The surface we are concerned with belongs to a Bacillus protein described simply as a cytosolic protein. It is built mostly from strands and the loops around them, with a little helix, and it mixes charged, polar and hydrophobic side chains.

Here is the target: MTLGQKFKRFMSNHTETSDEHPVSELKSHYYKSTNAQVFQALEAMLSGHASYQVTSVSAERGEISANISMPKKAFLVATVISIRPFETAVDFNVTTETALPTDFGYSEKTVFSLYDELDKQLPRIDRS

And here is the starting binder, a nanobody: EVQLVESGGGLVQAGGSLRLSCVASGIILEEHNIAWYRQPPGNERDWVATIYRTRIWYADSVKGRFTVSRDNAKNTLYLQMNSLEPEDTATYYCWDGNGNIWGQGTLVTVSS

In silico complex, binder last:
């Protein structure tokens, strides 16, 4: 990870996962599960969390969005991508509602927590 | 109702090229995970490639020879197959990963 990438990561109110993310924990997670299984687990996880309010569910597009009310207001989009019938990726995009150019790592920690919880429920596979 | 219809299969000599089409109805291809699979005679279906929006994944066996593209205006997925080998002989299927829907397939035969 370059020095410029480290600075941008710290000076951000937004965290988005991807296959090419320079931080290994923010690379997309893959599960040996069907699209429906992953989507159901995500929806249940987000709907069961007291600080989250699901705002949109689109199984057709593979997207779930939610507002996060505590400890800081943020907006979350989860995306479910079927590569093969039993190989499904999940990506998260979290944006903190702040006027500051940084959220002091809040959106990043939120993504870590979401992936940690999802990894406990679904059979994670390593894809590199 | 979702339907996927493949076409463009046929007989081609080794080293040749062929372009397959998958026309979709009932879904918008750009919004779905769509894939090409192939089933060689007497064998299981093998994954070929997947497209989702602007991201494309290829099986190692076809990288550099096959190219996936999508025409959103025609709601059509393409598979451009170059440098074809007899081992590419198979029935090729289009798959909608979101709905788990398969097309009926189009046969490609590569002769030596």
């Amino acid at each position: 990870m370059t020095l410029g990438q480290k600075f941008k990561r710290f000076m951000s109110n937004h965290t988005e996962t991807s296959d090419e993310h320079p931080v290994s924990e923010l690379k997309s997670h893959y599960y040996k599960s069907t699209n429906a299984q992953v989507f159901q687990a995500l929806e249940a996880m987000l709907s069961g969390h007291a600080s989250y309010q699901v705002t949109s569910v689109s199984a057709e597009r593979g997207e779930i969005s939610a507002n996060i009310s505590m400890p800081k207001k943020a907006f979350l989009v989860a995306t479910v991508i079927s590569i093969r019938p039993f190989e499904t990726a999940v990506d998260f995009n979290v944006t903190t509602e702040t006027a500051l150019p940084t959220d002091f790592g809040y959106s990043e920690k939120t993504v870590f927590s979401l992936y940690d919880e999802l990894d406990k429920q679904l059979p994670r596979i390593d894809r590199s | 109702e979702v339907q996927l219809v493949e076409s463009g299969g046929g007989l081609v000599q080794a080293g040749g090229s062929l372009r397959l089409s998958c026309v979709a109805s009932g879904i918008i291809l750009e919004e779905h995970n769509i894939a090409w699979y192939r089933q060689p005679p007497g064998n299981e279906r093998d994954w070929v490639a997947t497209i989702y929006r602007t991201r494309i994944w290829y099986a190692d066996s076809v990288k550099g020879r096959f190219t996936v593209s999508r025409d959103n205006a025609k709601n059509t997925l393409y598979l451009q197959m170059n440098s074809l080998e007899p081992e590419d002989t198979a029935t090729y299927y289009c798959w909608d990963g979101n709905g788990n829907i398969w097309g009926q397939g189009t046969l490609v035969t590569v002769s030596s």

Residues are numbered sequentially along each chain, not by an antibody scheme. Every structure and outcome came from computer prediction, with nothing measured at the bench. Each trial altered the best design so far, the current lead, and was compared with it.

The first trial, G97Q in CDR3, came out far ahead in the prediction. The starting nanobody could not be placed reliably on the target, but this variant could, with its glutamine just grazing target S82 and I83. Such light contact hardly explains the gain; perhaps replacing a flexible glycine steadied the loop. This became the current lead.

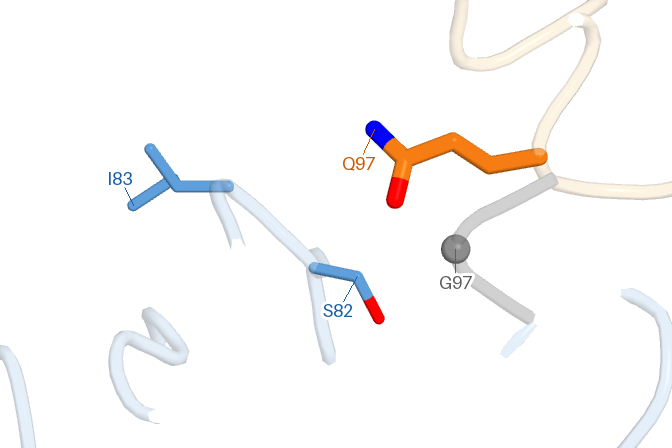
G97Q beside target S82 and I83, with the old side chain in gray, the new in orange and target residues in blue. Each close-up shows one of several predicted models, with close polar atoms joined by dashes; only those that persist from model to model count as bonds in the text.

Next came R55E in CDR2, which the calculation strongly disfavored. The arginine had formed salt bridges with target D19 and D91 and hydrogen bonds to target S28 and Y30. With glutamate there was no dependable placement, plausibly because a negative charge would have faced two aspartates.

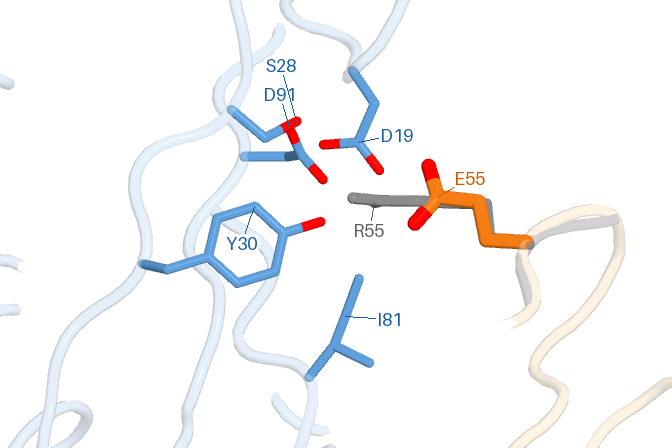
R55E laid onto the earlier pose, with target D19, S28, Y30 and D91.

The third trial, T50M/Y52I/R55W/W57T, all in CDR2, finished far behind in the prediction. Binder T50 had hydrogen-bonded to the backbone of target I83, and binder Y52 had rested on target I81. Binder W57 had covered target Y30, I81 and I83, with a hydrogen bond to that tyrosine. With these three and the arginine replaced, the binding mode became uncertain, though this trial alone could not apportion the blame.

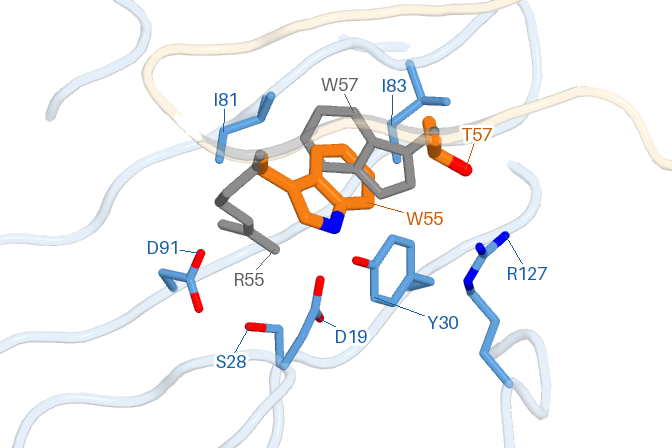
R55W and W57T on the earlier pose, with target D19, Y30, I81, I83 and D91.

With R55Q, predicted affinity was much lower. Glutamine can make hydrogen bonds, but it is shorter than arginine and cannot form salt bridges with target D19 and D91. No convincing complex emerged, suggesting that avoiding repulsion was not enough.

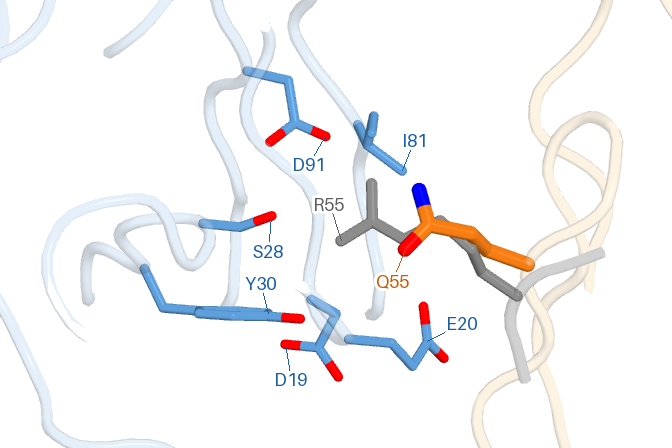
R55Q among target D19, E20, S28, Y30 and D91.

Y52G was predicted to be strongly deleterious. The binder lost the ring that had lain against target I81, and its position became uncertain. Glycine probably left that hydrophobic side chain uncovered, and may also have loosened CDR2.

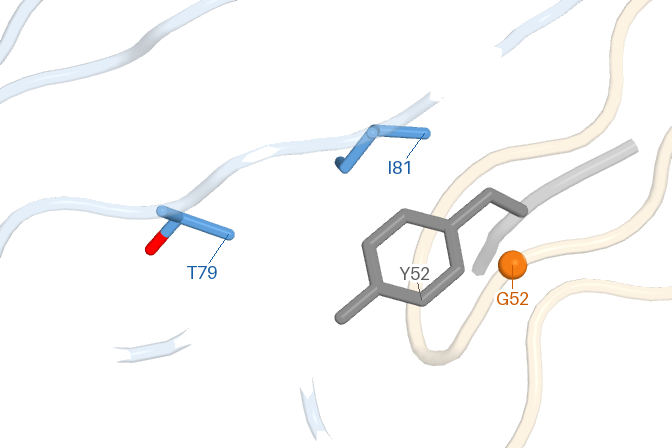
Y52G beside target T79 and I81.

The sixth trial, E31G in CDR1, was predicted to be about neutral. Neither glutamate nor glycine touched the target consistently, which fitted that result. The current lead still carried only G97Q.

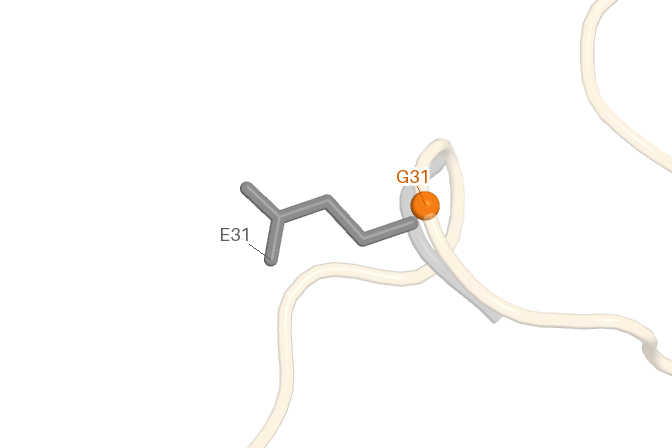
E31G, with no target residue near enough to draw.

T50M on its own was heavily disfavored by the calculation. The threonine had both nestled against target I83 and hydrogen-bonded to its backbone. Methionine is longer and has no hydroxyl, so crowding, the missing bond or both could explain why the nanobody no longer docked convincingly.

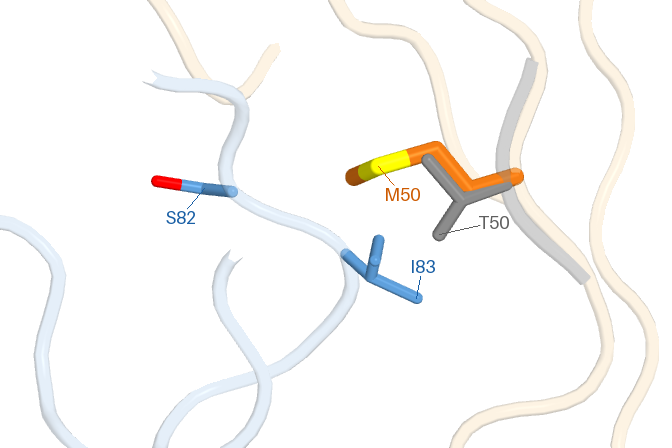
T50M superimposed on the earlier pose, beside target S82 and I83.

Then R55M came out far behind in the prediction, without a reliable placement. Methionine retains much of arginine's flexible reach but offers no charge to target D19 and D91, and little hydrogen bonding to target S28 and Y30. Apparently the arginine's charged tip was what mattered.

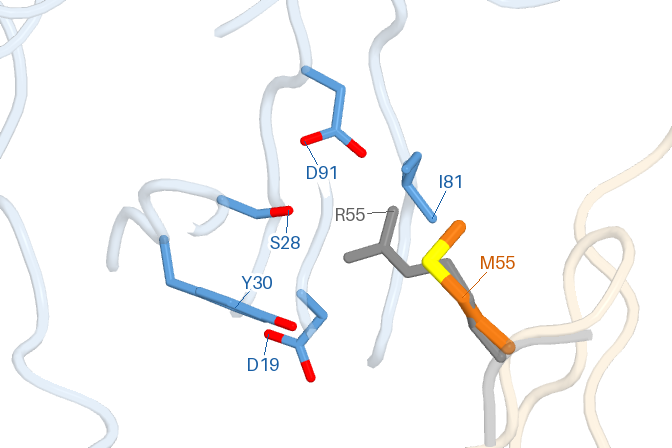
R55M with target D19, S28, Y30 and D91.

The ninth trial combined I28K/E30M/Y52F/Q97R, and predicted affinity was higher. Binder positions 28 and 30, in CDR1, had no lasting contact before or after. Binder F52 lay on target I81 as the tyrosine had, suggesting the hydroxyl was dispensable. Where binder Q97 had only brushed the surface, R97 pressed against target N35 and S82 and hydrogen-bonded to the serine. That is a tempting explanation, but no substitution was tested alone. All four passed into the current lead.

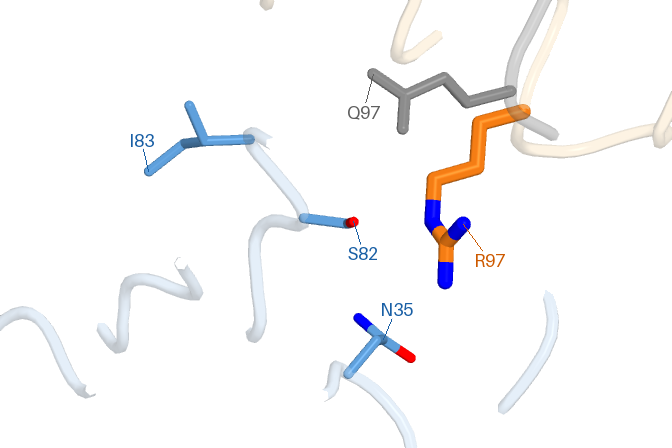
Q97R with target N35, S82 and I83.

The calculation strongly disfavored the next substitution, W57L. Tryptophan's broad ring system had spanned target Y30, I81 and I83 while hydrogen-bonding to Y30. The leucine variant had no trustworthy pose, presumably because a smaller, purely hydrophobic side chain could supply neither that coverage nor that bond.

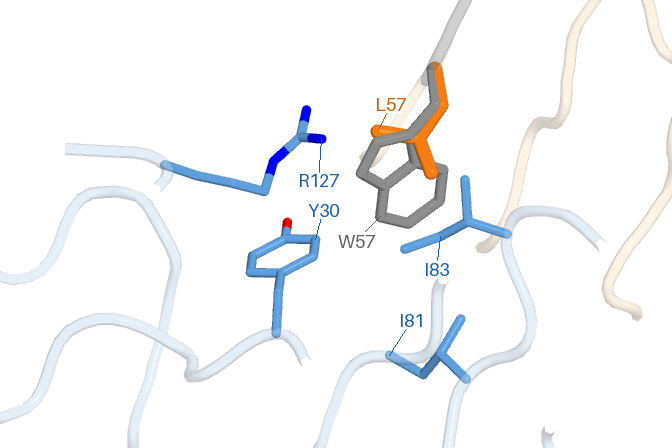
W57L laid onto the earlier pose, with target Y30, I81, I83 and R127.

N33S/I56T/N98K/G99Y was predicted to be highly deleterious. Binder S33 kept the asparagine's hydrogen bond to the backbone of target S82. Binder K98 leaned on target E60, where N98 had skimmed target E60 and R61, and binder positions 56 and 99 made no regular contact in either design. These contacts did not explain so large a loss.

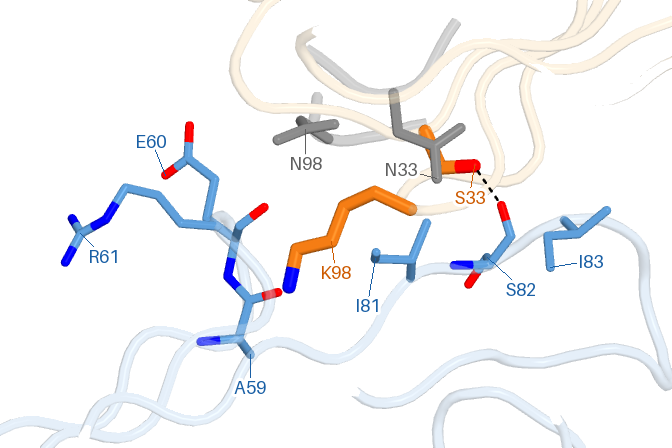
N33S and N98K with target E60, R61 and S82.

In the twelfth trial, G99K in CDR3 was favored by the calculation. The glycine had had no stable partner, whereas lysine lay against target E60 and formed a salt bridge with it. Binder R97 lost its packing against target N35, but the new charge pair seemingly outweighed that. K99 joined the current lead.

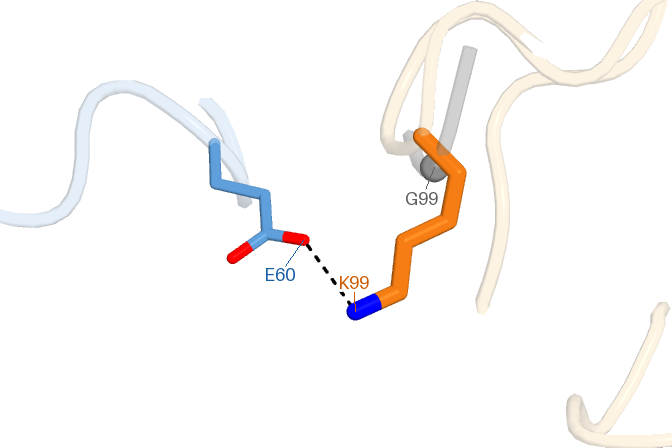
G99K beside target E60.

E31G was then tried in this new background, and it came out ahead in the prediction. Again neither residue engaged the target steadily, so direct contacts offered no explanation. An indirect effect on loop shape or overall charge was possible, but it would have had to depend on the intervening substitutions, since the same change had been neutral earlier. G31 was carried forward.

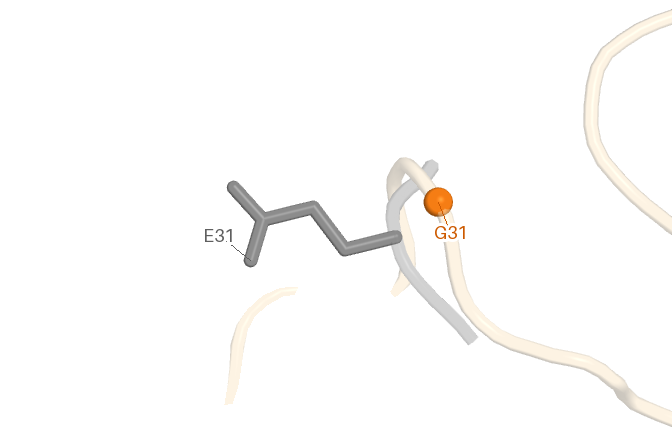
E31G, with no target residue within drawing distance.

Repeating R55E on this current lead gave a much lower predicted affinity. The arginine had still been linking target D19, D91, S28 and Y30, and reversing its charge again left the complex ill-defined. The gains elsewhere evidently could not compensate.

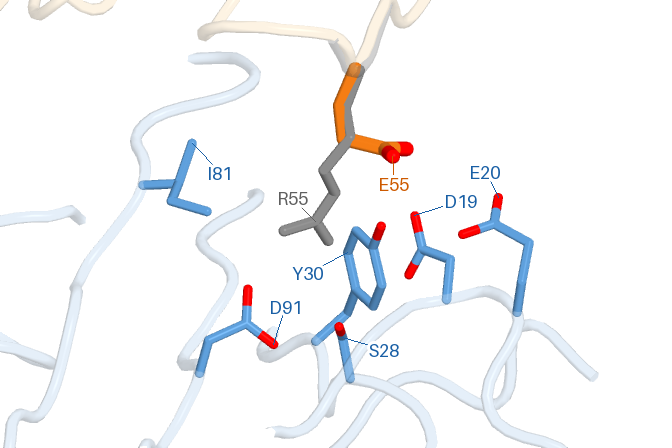
R55E overlaid on the earlier pose, among target D19, E20, S28, Y30 and D91.

R53T/R55L/N98D/K99D fell far behind in the prediction. Binder R53 had formed a salt bridge with target E63, binder R55 with target D19 and D91, and binder K99 with target E60, which binder N98 also brushed. The variant could not be placed with confidence. Removing three positive charges and adding two negative ones probably suited this acidic surface poorly, although losing R55 might have sufficed.

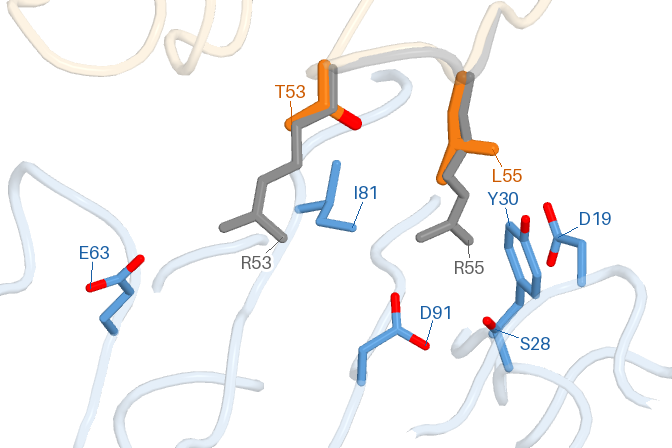
R55L and R53T on the earlier pose, with target D19, Y30, E63 and D91.

N33A in CDR1 was strongly disfavored by the calculation. Asparagine had sat against target S82 and hydrogen-bonded to its backbone, while alanine scarcely reached it. Binder R97 also lost the hydrogen bonds it made in the current lead to the backbone of target A59 and E60, so the asparagine may have helped position CDR3 as well.

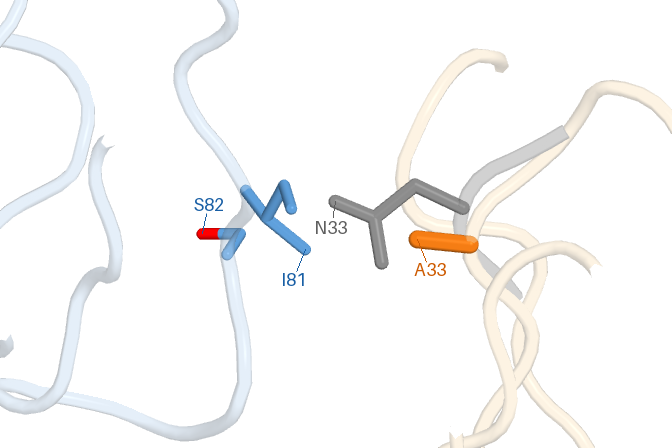
N33A beside target I81 and S82.

The best design overall was therefore that of the thirteenth trial. It carried I28K/E30M/E31G/Y52F/G97R/G99K relative to the start, came out far ahead of it in the prediction, and had a confidently modelled interface.

Here is its sequence: EVQLVESGGGLVQAGGSLRLSCVASGIKLMGHNIAWYRQPPGNERDWVATIFRTRIWYADSVKGRFTVSRDNAKNTLYLQMNSLEPEDTATYYCWDRNKNIWGQGTLVTVSS

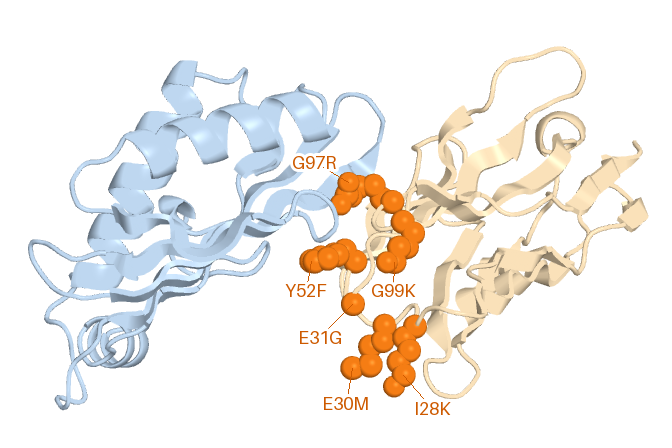
The whole final complex, with the target pale blue, the binder pale orange and side chains that differ from the start as orange spheres.

So what did this target want from a binder? The predictions favored positive side chains facing its acidic residues: most clearly binder R55 at target D19 and D91, and also binder K99 at target E60. Binder R53 paired with target E63 but was never changed alone. Over target Y30, T79, I81 and I83, they favored aromatic cover, with tryptophan at binder position 57 and phenylalanine or tyrosine at 52. The binder's framework W47, never varied, added contacts with target I83 and R84.

The favored design also hydrogen-bonded to the target's backbone, from binder N33 to S82, binder T50 to I83, and binder R97 to A59 and E60. By these predictions, the things to avoid in the binder were an acidic or neutral replacement at 55, loss of the ring at 52 or 57, and nonpolar side chains in place of the hydrogen-bonding ones at 33 and 50.